# Reshaping a nanobody's CDR2 against a GHMP kinase C-terminal domain

## The starting design and how it sits

The target is the GHMP kinase C-terminal domain-containing protein from Xanthomonas arboricola pv. pruni, and the chain used here may be one domain of it. GHMP kinases are a family of enzymes that phosphorylate small metabolites.

Target sequence: MQSMTIEQLRAANVAGGVAGVTLKGSGGAFLVQIATRSGAQAVLAKARSVEPRRFGNPASAFNVLRDIEGRQGFV

The binder is a nanobody of 117 residues, numbered sequentially along the chain rather than by an antibody scheme.

Starting binder sequence: QVQLQESGGGLVQPGGSLRLSCAASGSISSISAMGWYRQAPGKQREPVAISLSGSIRAYAEPVKGRFTISRDNAQNKVYLQMNSLKPEDTAVYYCWLRLRGRSEGSWGQGTQVTVSS

Predicted complex (target, then binder):
């Protein structure tokens, strides 16, 4: 399983390279799984890491995804 | 102010389909995200699907492959196509959006979806 940081996911979103995103349960936490248009699968990782980012509940994961295109000027 | 109007809910048999619609009106600038949440009786509201202005469409695992979110940015609408419905999909479905530059989102009033034979 490849990994992708939030910054890589944001860039892929702008470029149109994301085929889909699924919030999956894993060991009492939730992971964000990304399918790319090339057919690869990746997991959302912690910043500057390959370690999967784990969320305690699904709302937290969706909040992160909602913030990718966030408020104007947040970058 | 942004107002959200949901429609398309109802009673449907297991295996059936429904299409929810949500129209945003009012003082609308650029929409950064739109989505659907649901709440079953006695449970907390949970995310179902979210659509960003780019290519990201995210789904909760229980609905992946059965539900499809889409949006019409020109008309400020979001849709949820719900196929292969199951009794556990029974809930009030809420539309949600957030405008670019805002920290808070807006919620619709909800539309009831009931899946029962």
């Amino acid at each position: 399983m490849q990994s992708m940081t939030i910054e890589q996911l944001r860039a892929a979103n702008v470029a149109g390279g994301v085929a889909g995103v699924t919030l999956k349960g894993s060991g009492g936490a939730f992971l964000v799984q990304i399918a790319t248009r090339s057919g690869a699968q990746a997991v959302l990782a912690k910043a500057r890491s390959v370690e999967p980012r784990r969320f305690g509940n699904p709302a937290s994961a969706f909040n992160v995804l909602r913030d990718i295109e966030g408020r104007q000027g947040f970058v | 102010q942004v107002q959200l109007q949901e429609s398309g809910g109802g009673l449907v048999q297991p295996g059936g389909s429904l299409r929810l619609s949500c129209a945003a009106s009012g003082s609308i600038s650029s929409i950064s995200a739109m989505g659907w949440y649901r709440q079953a009786p006695g449970k907390q509201r949970e995310p179902v699907a979210i659509s960003l202005s780019g290519s990201i469409r995210a789904y909760a695992e229980p609905v992946k492959g059965r539900f499809t979110i889409s949006r019409d940015n020109a008309q400020n609408k979001v849709y949820l196509q719900m196929n292969s419905l199951k009794p556990e999909d029974t809930a009030v479905y809420y539309c949600w959006l957030r405008l670019r530059g805002r920290s808070e989102g807006s919620w619709g009033q909800g539309t009831q979806v009931t899946v029962s034979s």

No lab measurement stands behind what follows: the structures are predicted, and each effect is called from a model's own assessment of the interface.

In the starting model, CDR2 does most of the work. Binder residues R57 and Y59 pair backbone to backbone with target strand residues V21 and L23, extending the sheet. Beside this strand, I50, L52, I56 and A58 pack on a largely greasy surface that includes target residues V21, F62, L65 and I68. S53 and G54 hydrogen-bond to target E69. At the edges, binder W96 packs on target R66, R98 forms a salt bridge with D67, and E61 forms one with K24.

## Round 1: Y59G

Y59, at the end of CDR2, pairs through its backbone with target V21 and L23. The change to glycine keeps a backbone but removes the whole side chain.

It is predicted to destabilize the complex strongly, so the starting design remains the current lead. The model no longer places residue 59 with confidence. Glycine's flexibility and missing ring probably both weaken this strand edge.

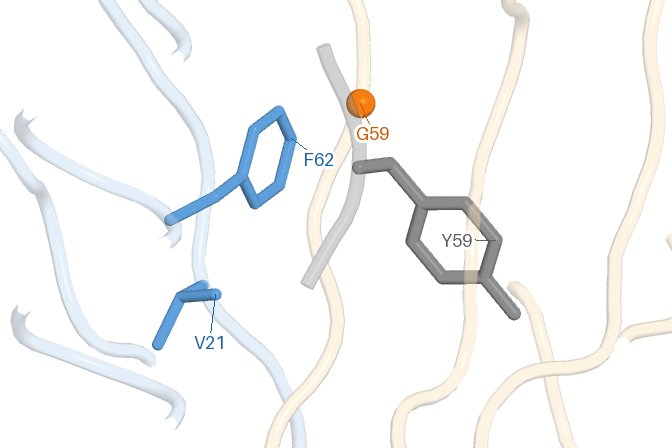
Y59G near target V21 and F62, with the old side chain in gray, the new one in orange and the target's residues in blue. Throughout, dashed lines are the polar contacts of just the one model drawn; some don't hold up in repeat predictions, and the text doesn't count them.

## Round 2: A58Y

A58 is a small residue packed on target V21 and F62. Tyrosine puts a large, partly polar ring in its place.

Predicted affinity falls by a wide margin, and the change is dropped. The new side chain has no reliable position in the model. Size is the likely problem, since alanine already sits directly against the target.

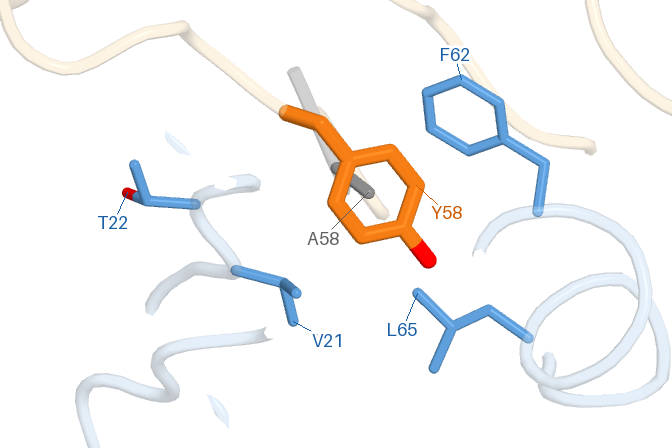
A58Y near target V21, T22, F62 and L65.

## Round 3: S53H with A58V

Two changes arrive together. S53 hydrogen-bonds to target E69 through both its backbone and its side chain, and becomes histidine. A58, against V21 and F62, becomes valine, which is still greasy but bulkier.

The pair is expected to reduce affinity, and the current lead is unchanged. Neither new residue is placed with confidence. Both are larger than what they replace, which may be the trouble, but the round can't say which one does the harm.

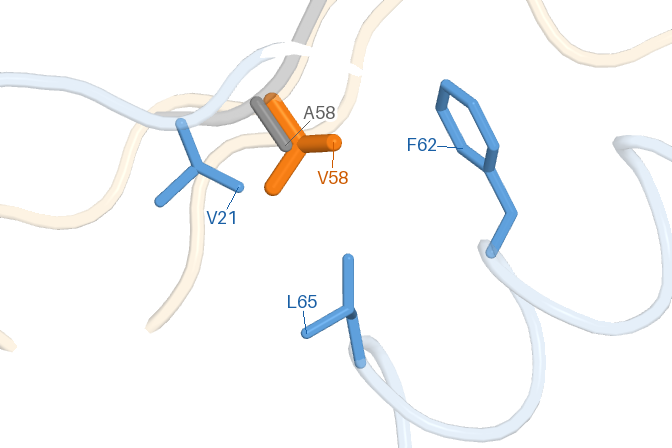
A58V near target V21, F62 and L65.

## Round 4: I50L

I50 packs on target F62 and R66 from the start of CDR2. Leucine has the same number of atoms and the same greasy character, with its branch one carbon further out.

Predicted affinity hardly moves, and the change is not carried forward. L50 keeps both contacts and adds packing on L65. The extra contact brings no clear benefit, presumably because the two side chains are so alike.

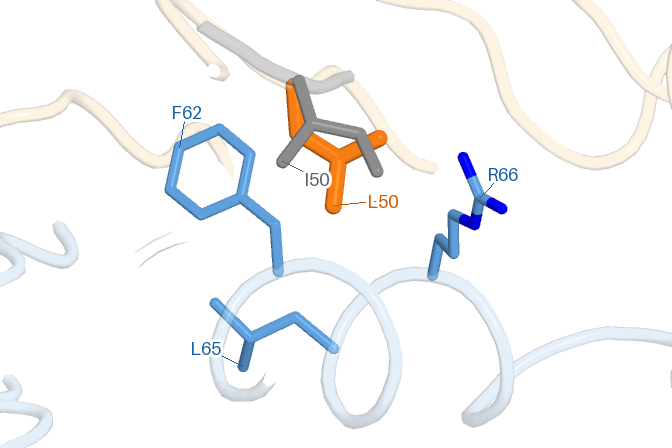
I50L near target F62, L65 and R66.

## Round 5: L52Y

L52 packs on target L65, R66, I68 and E69, a busy spot on the helix. Tyrosine swaps its compact aliphatic side chain for a longer ring with a hydroxyl.

This is predicted to destabilize the complex, and leucine stays. The model finds no dependable placement for Y52. A bulkier, more polar group seems to suit this mostly greasy contact less well.

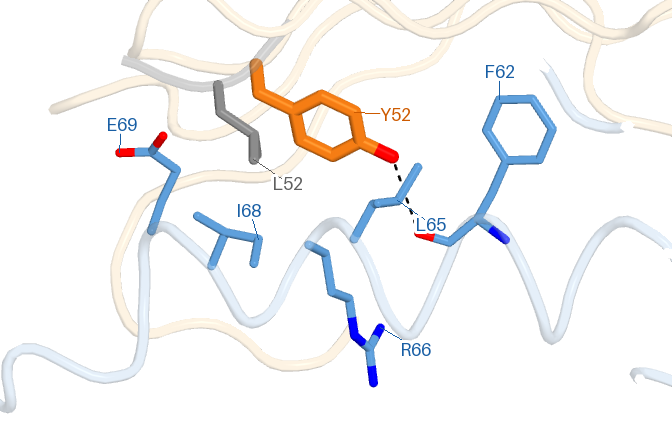
L52Y near target F62, L65, R66, I68 and E69.

## Round 6: I50L with Y59F

I50L returns, now alongside Y59F. Y59 still pairs through its backbone with target V21 and L23, and phenylalanine keeps the ring while dropping the hydroxyl.

The pair is predicted to stabilize the complex, and the design carrying L50 and F59 becomes the current lead. L50 again packs on F62, L65 and R66, and F59 keeps both backbone pairings. As I50L alone is nearly neutral, the gain points towards Y59F, though that change is never tested by itself. Losing a polar group beside greasy V21 and F62 is a plausible reason.

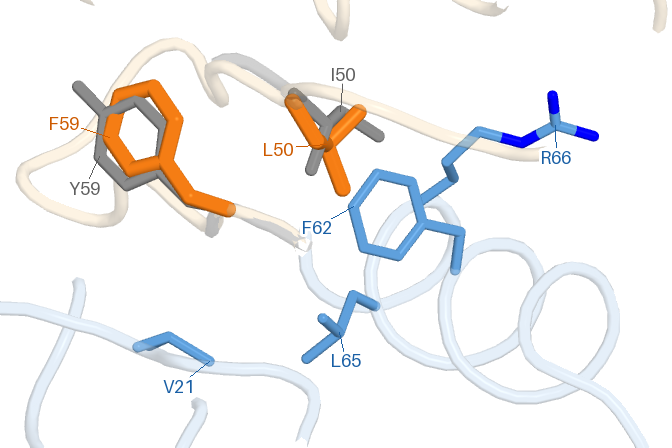
Y59F and I50L near target V21, F62, L65 and R66.

## Round 7: S53G

In the current lead, the S53 side chain hydrogen-bonds to target E69. Glycine has no side chain to do this.

Predicted affinity drops sharply, and S53 is kept. G53 makes only slight contact with E69 and F74. Nearby, G54 loses its backbone hydrogen bond to E69 and S55 loses contacts with N13 and G16, while L52 gains packing on R66. The missing hydroxyl probably matters, along with the looser loop around it.

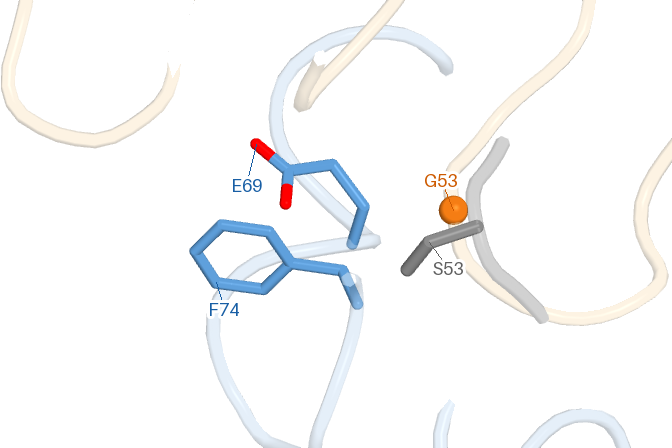
S53G near target E69 and F74.

## Round 8: S32Q with F59W

S32, in CDR1, lightly touches target E69 and G70, and becomes the longer, polar glutamine. F59, paired with V21 and L23, becomes the larger tryptophan.

Together they are expected to reduce affinity, so neither is carried forward. Q32 adds only a light touch on R66, and W59 keeps its backbone pairing. Elsewhere L52 trades packing on I68 for R66, and S55 loses a hydrogen bond to N13. The extra bulk may disturb the fit, but the two effects can't be separated.

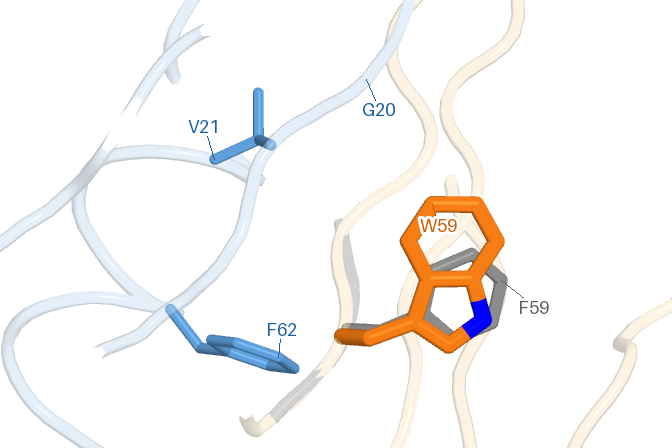
F59W near target G20, V21 and F62.

## Round 9: R102S

R102 lies in CDR3 and has no steady contact with the target. Serine is shorter and uncharged.

The change makes next to no difference to predicted affinity, and the current lead keeps its arginine. S102 only grazes target R71. A residue that contributes little contact can be expected to cost little when replaced.

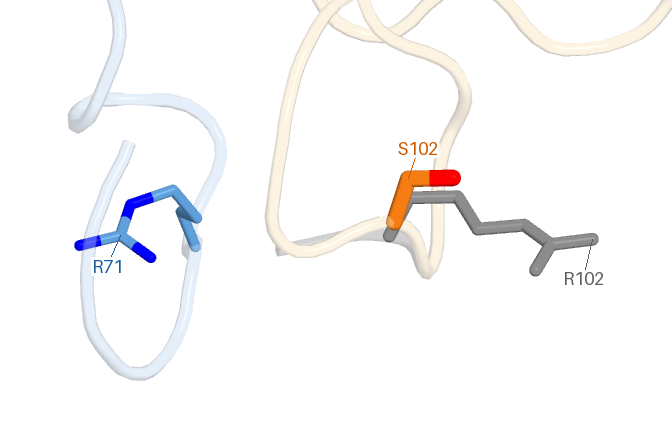
R102S near target R71.

## Round 10: S32G

S32 comes up again, with its light contact to target E69 and G70. Glycine removes the side chain altogether.

The complex is predicted to be stabilized, and G32 joins L50 and F59 in the current lead. The contacts don't explain this well: G32 only brushes E69, G54 loses its backbone hydrogen bond to E69, and I56 gains packing on V21.

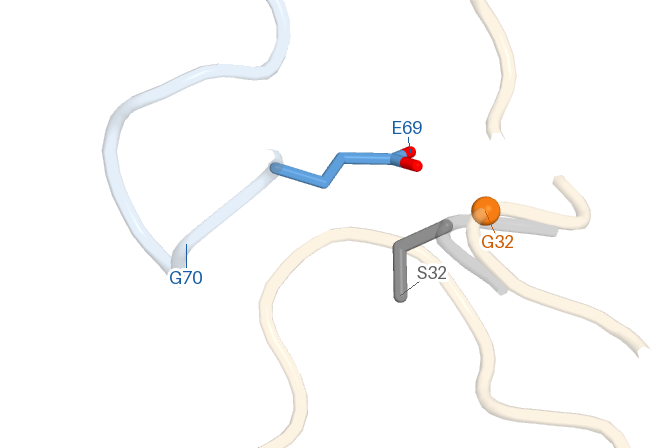
S32G near target E69 and G70.

## Round 11: I56F

I56, in the middle of CDR2, packs on target L9, N13, V18 and V21, and its backbone hydrogen-bonds to N13. Phenylalanine is larger, flat and still fully greasy.

Predicted affinity rises, and F56 enters the current lead. The ring keeps N13, V18 and V21, gives up L9 and the backbone hydrogen bond, and reaches L65 and I68. L52 also packs on R66 and R98 regains its salt bridge with D67, while S55 loses its hydrogen bonds to A12 and N13. Broader greasy contact appears to outweigh the lost polar ones.

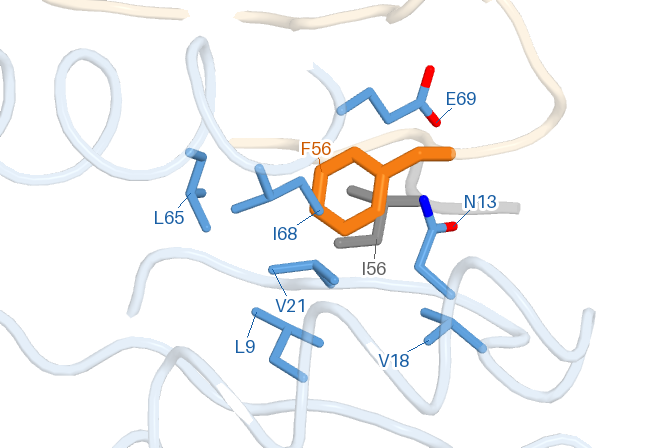
I56F near target L9, N13, V18, V21, L65, I68 and E69.

## Round 12: F56Y with W96D

F56 packs on target N13, V18, V21, L65 and I68, and tyrosine would add a hydroxyl to that ring. W96, in CDR3, packs on R66 and becomes the small, negatively charged aspartate.

The pair is predicted to destabilize the complex severely, and both original residues stay. Neither new residue settles in the model. A polar group in the greasy pocket and the loss of a broad aromatic surface could each contribute, in unknown shares.

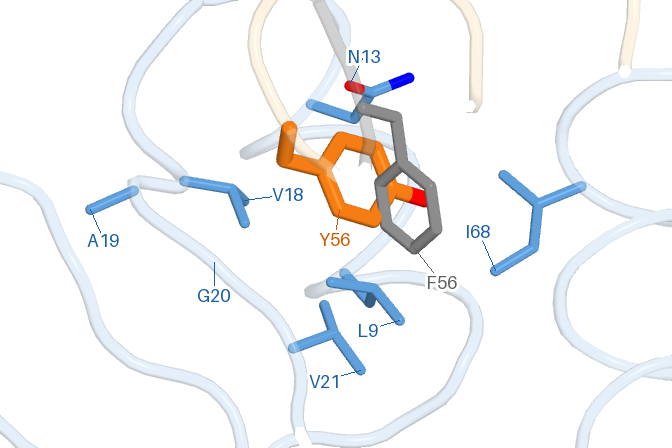
F56Y near target L9, N13, V18, A19, G20, V21 and I68.

## Round 13: A58T

A58 still packs on target V21 and F62. Threonine is only modestly larger, but it is branched and carries a hydroxyl.

Predicted affinity falls heavily, and alanine remains. T58 has no trustworthy position in the model. Even this small increase in size seems to be too much here.

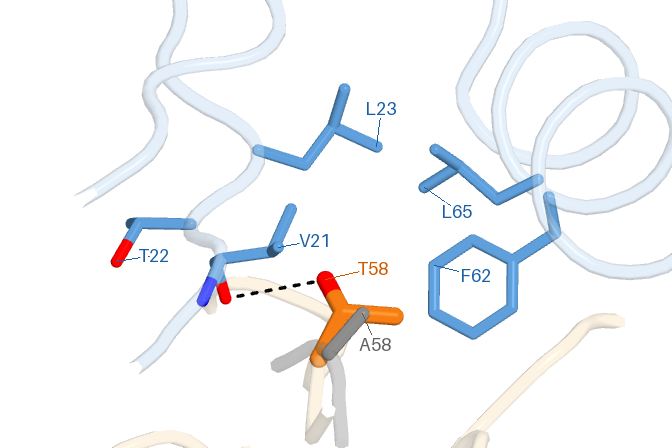
A58T near target V21, T22, L23, F62 and L65.

## Round 14: R102M

R102 still lacks steady target contact. Methionine is long but uncharged.

Predicted affinity stays essentially level, and the current lead is unchanged. M102 finds no lasting contact either, which fits a position at the margin of the interface.

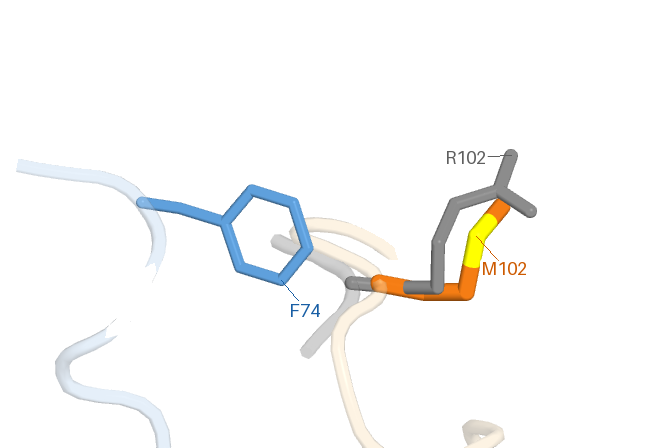
R102M near target F74.

## Round 15: F56W with R100I

F56, packed on N13, V18, V21, L65 and I68, becomes the still larger tryptophan. R100, a CDR3 residue without steady target contact, becomes greasy isoleucine.

Together they are expected to reduce affinity greatly, and the current lead stands. W56 gains a hydrogen bond to N13 but loses its packing on I68, and L52 loses R66. I100 just reaches F74, and R98 packs on R66. Tryptophan may be too big for the pocket, though R100I could share the blame.

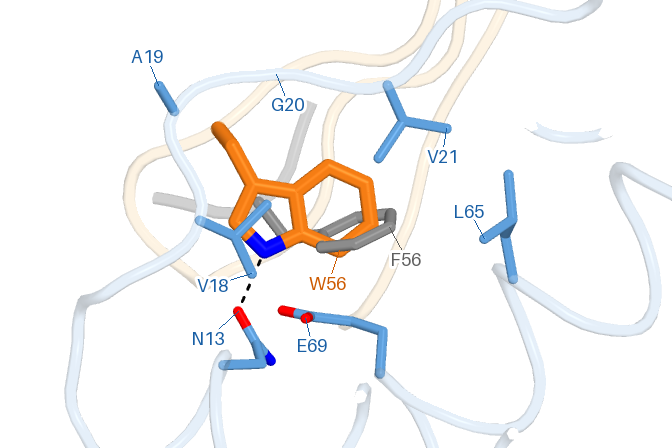
F56W near target N13, V18, A19, G20, V21, L65 and E69.

## Round 16: G54A with F56Y

G54 hydrogen-bonds through its backbone to target E69, and alanine adds a methyl group there. F56Y again puts a hydroxyl on the ring that packs on N13, V18, V21, L65 and I68.

The complex is predicted to be strongly destabilized, and neither change is kept. Both new residues lack a confident position. Added bulk at 54 and added polarity at 56 are both possible causes.

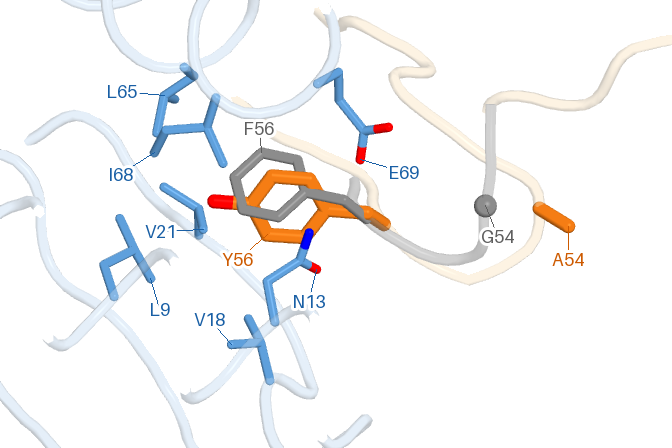
F56Y and G54A near target L9, N13, V18, V21, L65, I68 and E69.

## The final design

The best design is the one reached with I56F. It differs from the start by S32G, I50L, I56F and Y59F, and its predicted affinity is far higher.

Final binder sequence: QVQLQESGGGLVQPGGSLRLSCAASGSISSIGAMGWYRQAPGKQREPVALSLSGSFRAFAEPVKGRFTISRDNAQNKVYLQMNSLKPEDTAVYYCWLRLRGRSEGSWGQGTQVTVSS

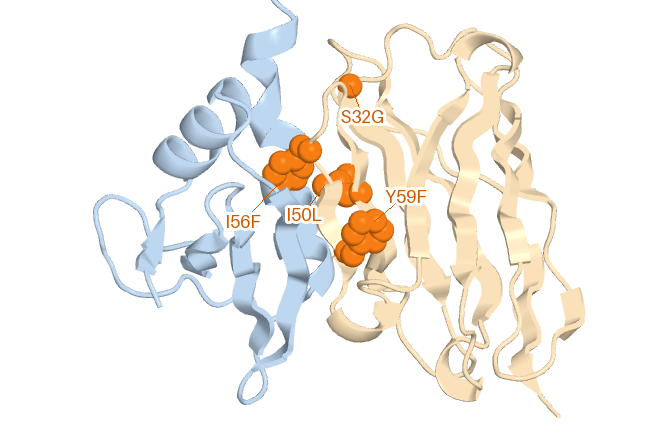
The whole final complex, with the target in pale blue, the binder in pale orange and the side chains that differ from the start as orange spheres.

## What this target wants from a binder

The predictions favor a CDR2 that pairs with the target strand at V21 and L23 while pressing greasy side chains against F62, L65 and I68. Position 56 does best with phenylalanine; tyrosine and tryptophan fare badly there, but only in company with other changes. Position 59 favors an aromatic ring over glycine, with phenylalanine the likely best choice.

Position 58 needs to stay small: tyrosine and threonine each fail alone, and valine fails alongside S53H. Leucine suits position 52 better than tyrosine, while position 50 accepts isoleucine or leucine. Serine at 53 is worth keeping for its hydrogen bond to E69, and glycine at 54 and tryptophan at 96 are best left alone, since their only replacements were tested in losing pairs.

Glycine at 32 helps for reasons the contacts leave open. Position 102 tolerates change but offers little gain. Above all, the predictions advise against adding bulk or polar groups where CDR2 already packs closely on the target.